Target: Regulatory helix-turn-helix protein, LysR family, from unclassified Paenibacillus

Target sequence: MEHRLLEYFLAVCEELHFTKAAEKLGISQPTLSQQIRLLENRVGSPLFQRIGKKVYVTEAGEILLKHSRNMFHELDQAQAAINEIQGMQRGRLRIGFCSG

Starting nanobody, numbered sequentially along the chain: QVQLQESGGGSVQAGGSLRLSCVASGSDSSMYDSDWYRQAPGKQRELVAGIQEDGDTEYGDFVKGRFTISRDNAKNTVYLQMDSLKPEDTAVYYCAAAFEFLDGVRILYWGHGTQVTVSS

Backbone model:
């Protein structure tokens, strides 16, 4: 499952409005809608449902949302740990290096 | 885990009335938007009535003033009063209700449905 599809999914969850999510992502609304339908096909269930003019997350969408947030959190933590090893984060190693 | 349970369905003669109830459990939040849908065998699911967070209501064209949706947020319950029932109203009626959570996400839940049968 492509991380980009999950990023699009999270943006729609946050905005609950396809046009606003597309603007935030810098893509067209038809493109976003097509990519969300692709994701829904891959997971085998609708992730959003329109009632009237409003967009809601489905129960399947709730499950994916929880797990997607956890996945991106783990990736963020992995990147932060890598940055710490490389001395790129906030200059802690550089401070000691410059003093010494 | 929000769960919705419909009740109040059953069999009734044409011209009769039924009141459906949908009770939500498993959430500290109140219902946001709430709807009733119905599905007859071989037909697509269709909106019967909806009530928005602000109390605004809408009805499917076929309702023609015969049904009334209402909500009691203190009881997390949405109702559908159905009057002047017709045989074509025979269907499984489903409750759908959205809940808004602390992160601002609105999630839609569905009930299991209740059968309404209207005899001529």
């Amino acid at each position: 499952m492509e991380h980009r599809l999950l990023e699009y999914f999270l943006a729609v969850c946050e905005e609950l409005h396809f046009t606003k999510a597309a603007e935030k992502l810098g893509i067209s609304q038809p493109t976003l809608s097509q990519q969300i339908r692709l994701l829904e096909n891959r997971v085998g269930s609708p992730l959003f449902q329109r009632i009237g003019k409003k967009v809601y997350v489905t129960e399947a969408g709730e499950i994916l949302l929880k797990h997607s947030r956890n996945m991106f959190h783990e990736l963020d933590q992995a990147q932060a740990a890598i940055n710490e090893i490389q001395g790129m984060q906030r200059g802690r190693l550089r401070i000691g290096f410059c003093s010494g | 885990q929000v769960q919705l349970q419909e009740s109040g369905g059953g069999s009734v003669q044409a011209g009769g009335s039924l009141r459906l109830s949908c009770v939500a459990s498993g959430s500290d939040s109140s219902m946001y938007d709430s709807d009733w849908y119905r599905q007859a065998p071989g037909k697509q699911r269709e909106l019967v009535a909806g009530i928005q967070e602000d109390g605004d209501t809408e009805y499917g064209d076929f309702v023609k003033g015969r049904f009334t949706i209402s909500r009691d947020n203190a009881k997390n319950t949405v109702y559908l009063q159905m009057d002047s029932l017709k045989p074509e109203d025979t269907a499984v009626y489903y409750c759908a209700a959205a809940f808004e959570f602390l992160d601002g996400v609105r999630i839609l839940y569905w009930g299991h449905g209740t059968q309404v049968t209207v005899s001529s």

All structures and binding outcomes here are computational estimates, and none has been measured.

## Trial 1: Y109Q

Y109Q is strongly disfavored by the calculation. In the starting design, Y109 of the binder's CDR3 lies against target E59 and E62 and hydrogen-bonds to E62. Glutamine can also donate a hydrogen bond, but the variant has no reliable pose, which suggests that this ability alone cannot replace tyrosine. The starting design remains the running best.

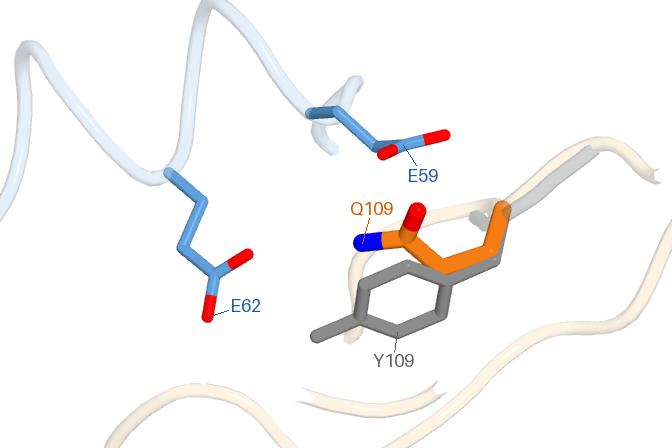
Y109Q near target E59 and E62, overlaid on the earlier pose, with the old side chain gray, the new one orange and target residues blue. Here and below, any dashes link polar atoms that lie close in one sampled model; some don't hold up in repeat predictions, and the text doesn't count them.

## Trial 2: Y109M

With Y109M, predicted affinity is much lower. Methionine offers a flexible, nonpolar surface but cannot reproduce the tyrosine's hydrogen bond to target E62. The binder's placement becomes uncertain, so the site may need both a ring and a polar tip.

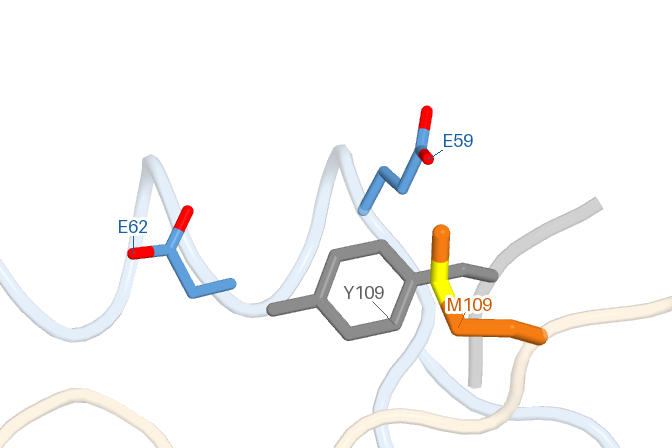
Y109M beside target E59 and E62.

## Trial 3: G104Y/Y109F

G104Y/Y109F underperforms badly in silico. Binder G104 only grazes target L16, and tyrosine adds bulk there while restricting the loop's backbone. Phenylalanine keeps the ring at 109 but lacks the hydroxyl that suits target E62. No dependable pose emerges, and either substitution could be responsible.

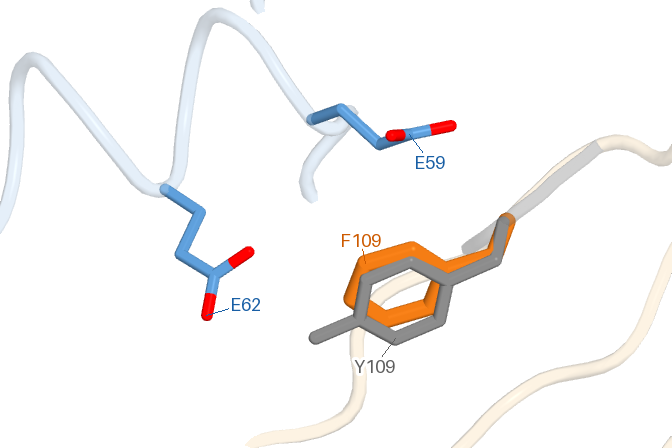
Y109F overlaid on the earlier pose, with target E59 and E62.

## Trial 4: G104L/L108I

The modelled interaction gets weaker with G104L/L108I. Binder L108 rests on target Q49, I51 and Y56, and its backbone hydrogen-bonds to that of target V57, as neighboring strands do. Isoleucine moves the side-chain branch closer to this backbone, while leucine removes glycine's flexibility at 104. With the pose unresolved, the two effects cannot be separated.

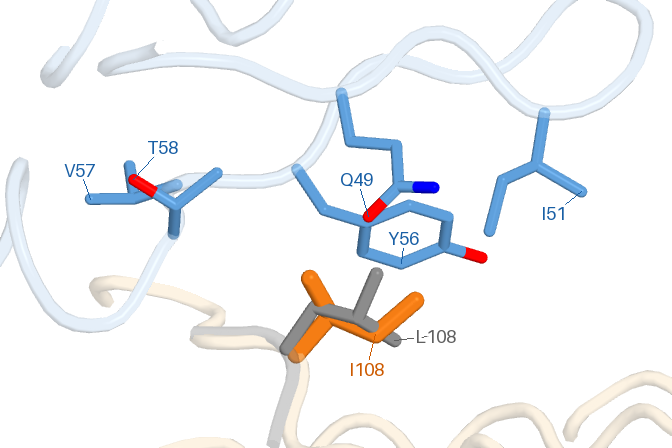
L108I among target Q49, I51, Y56, V57 and T58.

## Trial 5: L108R

L108R is predicted to be highly deleterious. It puts a long, charged side chain where leucine covers the largely nonpolar surface of target I51 and Y56. Burying a charge there is probably costly, though the model finds no convincing arrangement to confirm this.

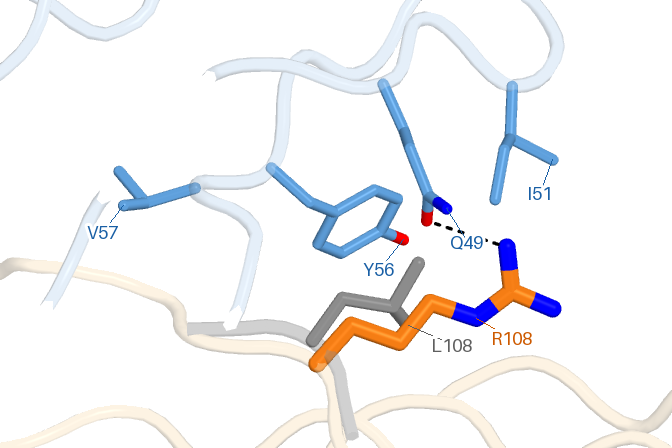
L108R with target Q49, I51, Y56 and V57.

## Trial 6: I107T/Y109R

The calculation disfavors I107T/Y109R. Binder I107 sits against target V57 and E62, and threonine keeps its branched shape while making it smaller and more polar. Arginine at 109 might seem a match for target E59 and E62, but the pair yields no trustworthy pose in which to see salt bridges.

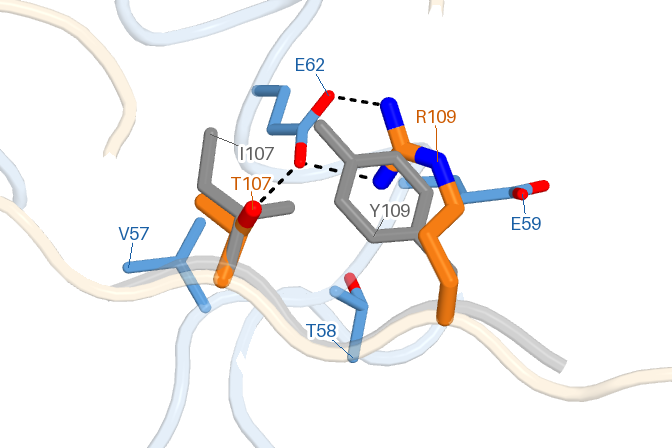
I107T and Y109R beside target V57, T58, E59 and E62.

## Trial 7: G104F/I107K

Predicted affinity falls sharply with G104F/I107K. Lysine could in principle pair with target E62, but it gives up the compact hydrocarbon that isoleucine presents to target V57. Phenylalanine also adds a ring at binder position 104. The pose is uncertain, and since glycine has only been replaced alongside other substitutions, its own importance stays open.

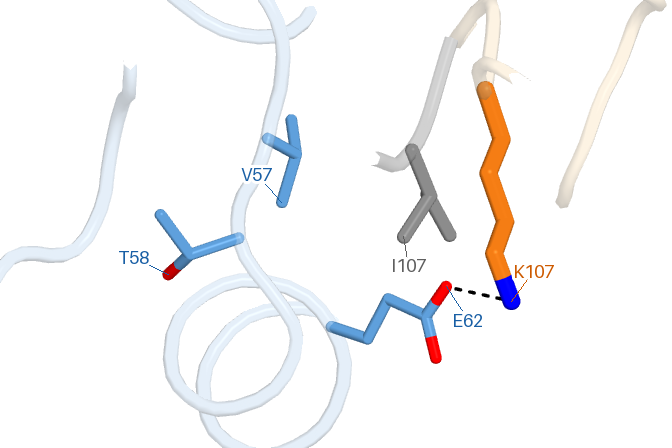
I107K with target V57, T58 and E62.

## Trial 8: A98F/D103E

A98F/D103E falls far below the running best in silico. The methyl group of binder A98 touches target Y56, and binder D103 forms a salt bridge with target R69. Glutamate preserves the charge with a longer reach, whereas phenylalanine adds considerable bulk. Crowding at 98 is plausible, but the unsettled pose cannot establish it.

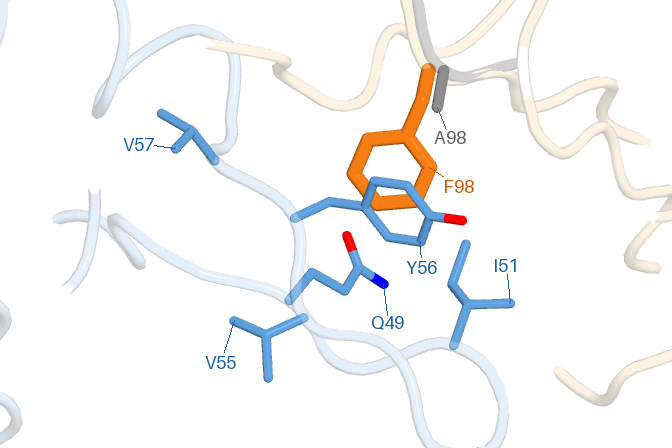
A98F overlaid on the earlier pose, with target Q49, I51, V55, Y56 and V57.

## Trial 9: A98M

A98M makes the modelled interaction much weaker. Alanine's contact with target Y56 gives way to a complex with no well-defined pose. Even a flexible hydrophobic side chain fares poorly here, which suggests limited room at binder position 98.

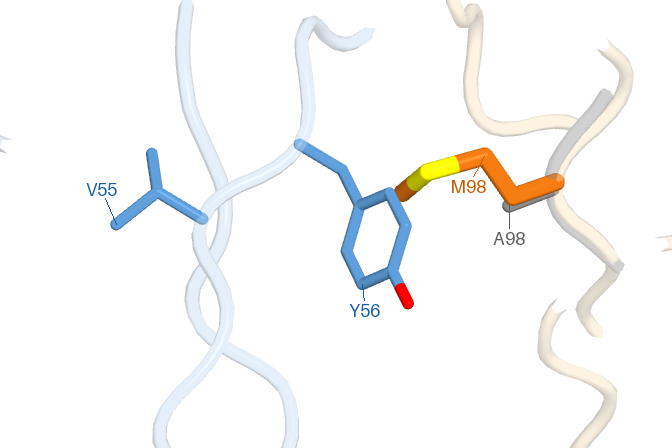
A98M overlaid on the earlier pose, near target V55 and Y56.

## Trial 10: I107V

I107V outperforms the starting design in silico and becomes the running best. Valine meets target V57 and E62 just as isoleucine does, so the contacts do not explain the gain. One possibility is that a branched, nonpolar side chain with one less carbon fits more comfortably between the target's strand and helix.

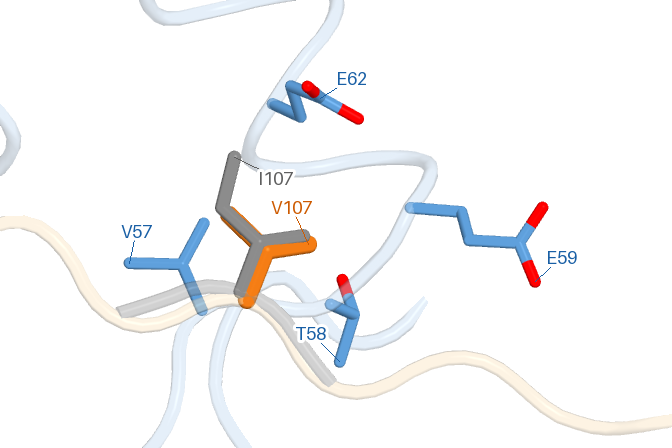
I107V beside target V57, T58, E59 and E62.

## Trial 11: A98V/L108V

Added to the I107V design, A98V/L108V is predicted to be strongly deleterious. Both binder positions contact target Y56, and the substitutions enlarge one side chain while shortening the other. That might look like an even exchange of volume, but the model can no longer place the binder with confidence.

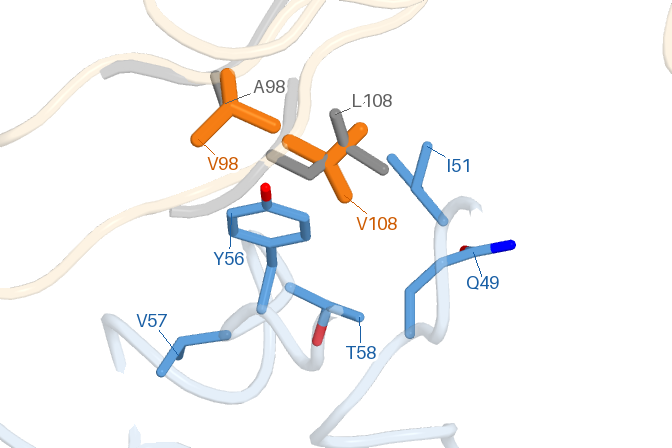
L108V and A98V with target Q49, I51, Y56, V57 and T58.

## Trial 12: A98V

A98V alone gives lower predicted affinity than the running best. Valine still touches target Y56 and gains no new partner, while binder framework residue W110 loses its backbone hydrogen bond to target E59. The added bulk may shift the end of CDR3. The milder loss than in trial 11 suggests that L108V is also harmful in that combination.

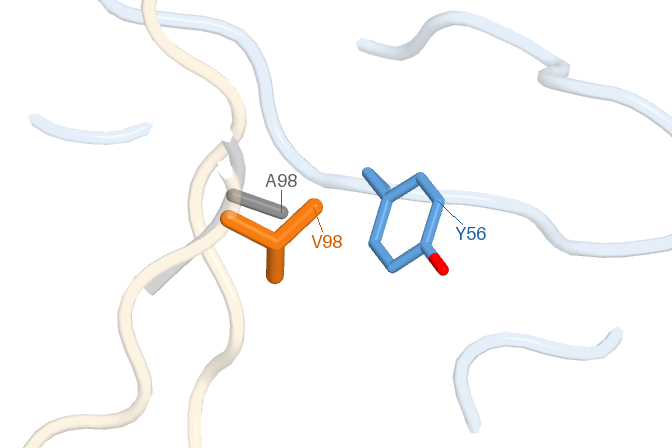
A98V against target Y56.

## Trial 13: D103L

The calculation heavily disfavors D103L. The salt bridge to target R69 disappears, and leucine hardly reaches that residue. Binder V105 also loses contact with target V57, binder R106 comes off target Y56, and the W110 backbone bond to target E59 is lost. In this loop, leucine apparently removes an anchor without finding another.

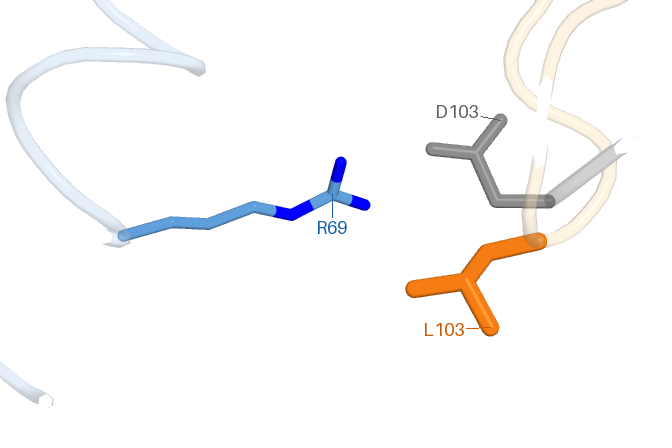
D103L near target R69.

## Trial 14: D35I/F101K/V107R/Y109N

D35I/F101K/V107R/Y109N greatly weakens the modelled interaction. In the running best, binder D35 in CDR1 and F101 in CDR3 only brush target I51 and E62, respectively. The other substitutions replace firmer contacts: valine against target V57 and E62, and tyrosine against target E59 and E62. Losing these may matter most, but there is no reliable pose to apportion the effect. The running best still carries only I107V.

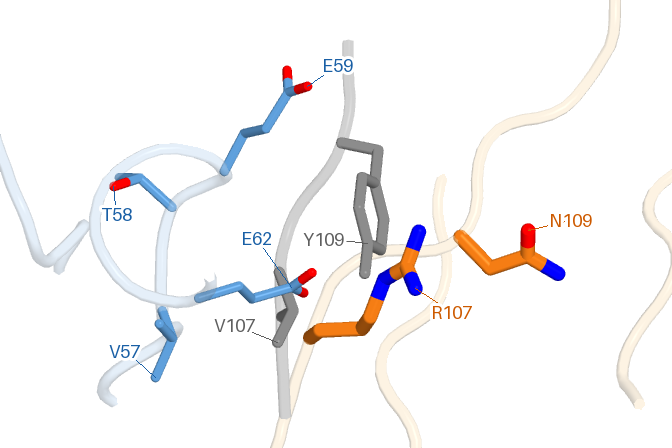
V107R and Y109N with target V57, T58, E59 and E62.

## Trial 15: F101S/D103L/R106P/L108V

F101S/D103L/R106P/L108V is favored by the calculation, and all four substitutions join I107V in the running best. Binder L103 now lies along target E62, L65 and K66, and its backbone hydrogen-bonds to target R69 in place of the old salt bridge. Long charged side chains such as these have hydrocarbon stems that can accommodate a leucine.

Binder P106 keeps arginine's contacts with target L16 and Y56 and the backbone bond to target V57. Binder V108 retains leucine's contacts and adds target T58, while S101, like the phenylalanine before it, only skims target E62. Elsewhere, binder Y32 gains contact with target Y56, V105 leaves target V57, and W110 loses its backbone bond to target E59.

D103L and L108V both appear in earlier losing variants, so context evidently matters. Proline may stiffen the loop in a shape that brings L103 onto the helix, but no single substitution can take the credit.

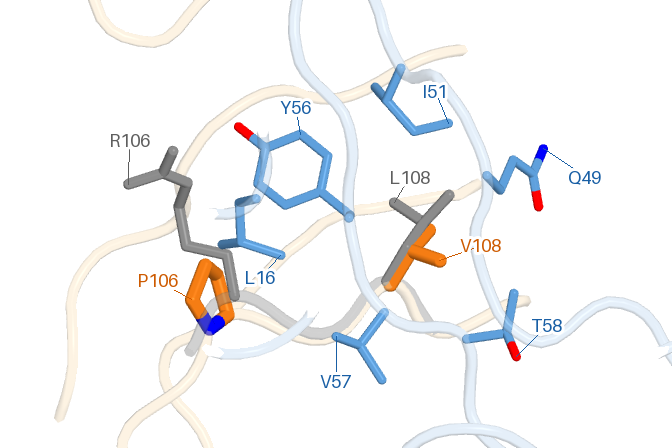
L108V and R106P with target L16, Q49, I51, Y56, V57 and T58.

## Trial 16: A98V/L102D

Predicted affinity is higher with A98V/L102D, and the pair is carried forward. Binder V98 now reaches target I51 as well as Y56. Position 102 has no persistent target contact as either leucine or aspartate, so any effect there is probably indirect. Binder S101 settles against target E62 and V107 adds target E59, while Y32 leaves target Y56 and V108 leaves target T58.

The contrast with trials 11 and 12 suggests that valine at 98 depends on the surrounding loop, although L102D could account for the gain.

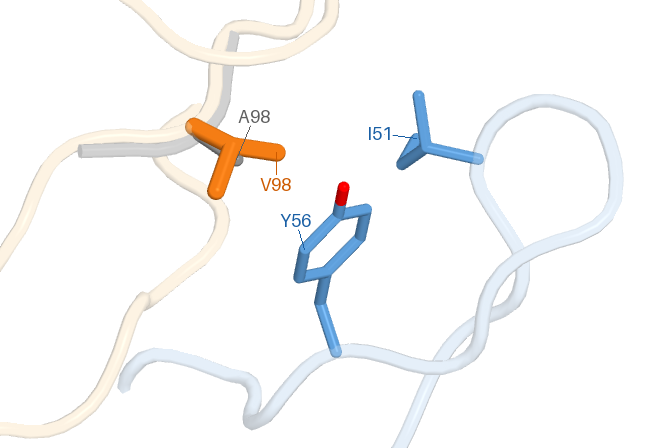
A98V against target I51 and Y56.

## Trial 17: V98W/S101G/V105I/P106L

V98W/S101G/V105I/P106L underperforms by a wide margin in silico and has no credible pose. Tryptophan is far larger than the valine against target I51 and Y56, in keeping with the suspected space limit at 98. Glycine removes the side chain touching target E62, isoleucine adds bulk by target L65, and leucine replaces the proline on target L16 and Y56. Crowding and a looser loop could both contribute.

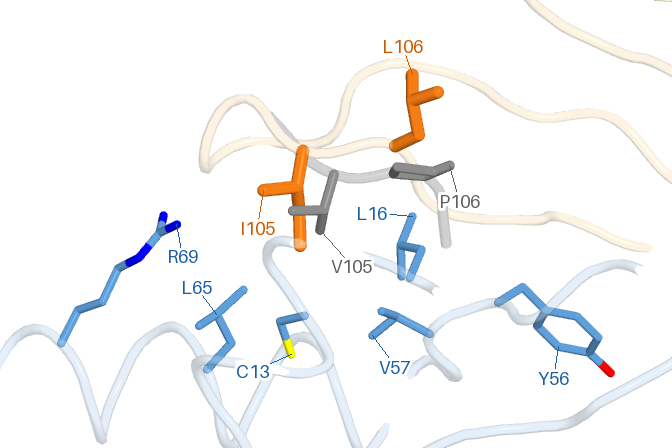
V105I and P106L with target C13, L16, Y56, V57, L65 and R69.

## Trial 18: V105Y/Y109R

With V105Y/Y109R, the modelled interaction gets much weaker, and the running best is unchanged. Binder Y105 keeps valine's contact with target L65 and adds target C13. R109 stays against target E59 and replaces tyrosine's hydrogen bond with salt bridges to target E59 and E62. Binder Y37 also gains a hydrogen bond to the backbone of target R50, but L103 loses its backbone bond to target R69.

These mostly attractive contacts do not readily explain the loss. The larger residue at 105 may displace the loop, or the salt bridges may not repay the cost of shedding water.

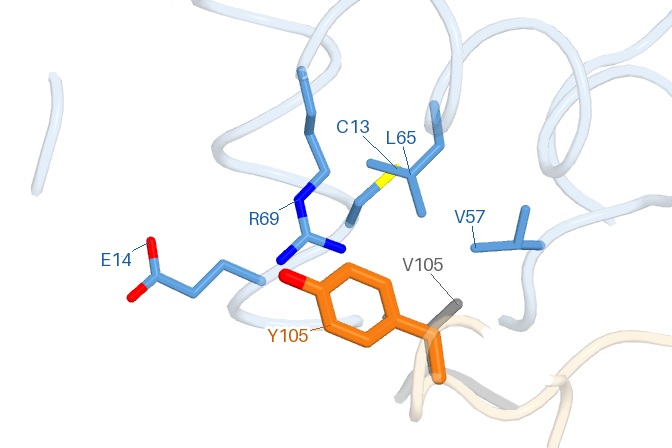
V105Y among target C13, E14, V57, L65 and R69.

## The resulting design

The best design overall comes from trial 16 and carries A98V/F101S/L102D/D103L/R106P/I107V/L108V. Its modelled pose is confident, and its predicted affinity is much higher than that of the starting design.

Final sequence: QVQLQESGGGSVQAGGSLRLSCVASGSDSSMYDSDWYRQAPGKQRELVAGIQEDGDTEYGDFVKGRFTISRDNAKNTVYLQMDSLKPEDTAVYYCAAVFESDLGVPVVYWGHGTQVTVSS

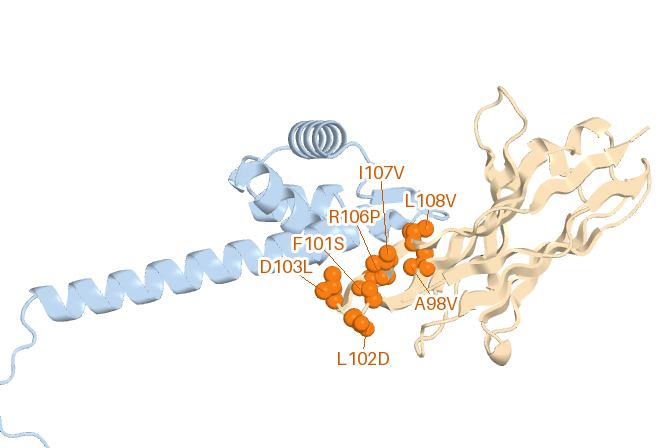
The whole final complex, with the target pale blue, the binder pale orange and side chains that differ from the start as orange spheres.

## What the target wants

The predictions favor a CDR3 that runs along the target's strand, with the backbones of binder 106 and 108 hydrogen-bonded to target V57. Compact nonpolar side chains surround this pairing: P106 on target L16 and Y56, V107 on target V57, E59 and E62, and V98 and V108 on target I51 and Y56. Of these, only V107 shows a predicted benefit as a single substitution.

On the target's helix, the calculation favors valine at binder 105 against L65 and tyrosine at 109 against E59 and E62. Every variant that replaces this tyrosine fares worse. Binder 103 appears to need an anchor, either aspartate paired with target R69 or, in the remodelled loop, leucine along target E62, L65 and K66. Binder S101 adds contact with target E62. Outside CDR3, binder D33 hydrogen-bonds to target Y56, D35 touches target I51, and W110 hydrogen-bonds to target Q49.

The predictions argue against large side chains at binder 98 and arginine at 108. Less certainly, they also disfavor polar or charged residues at 107 and added bulk at 104 or 105, all tested only in combinations. Nearby target glutamates are not reason enough to add positive charge, and D103L, L108V and A98V are favored only with accompanying changes in the loop.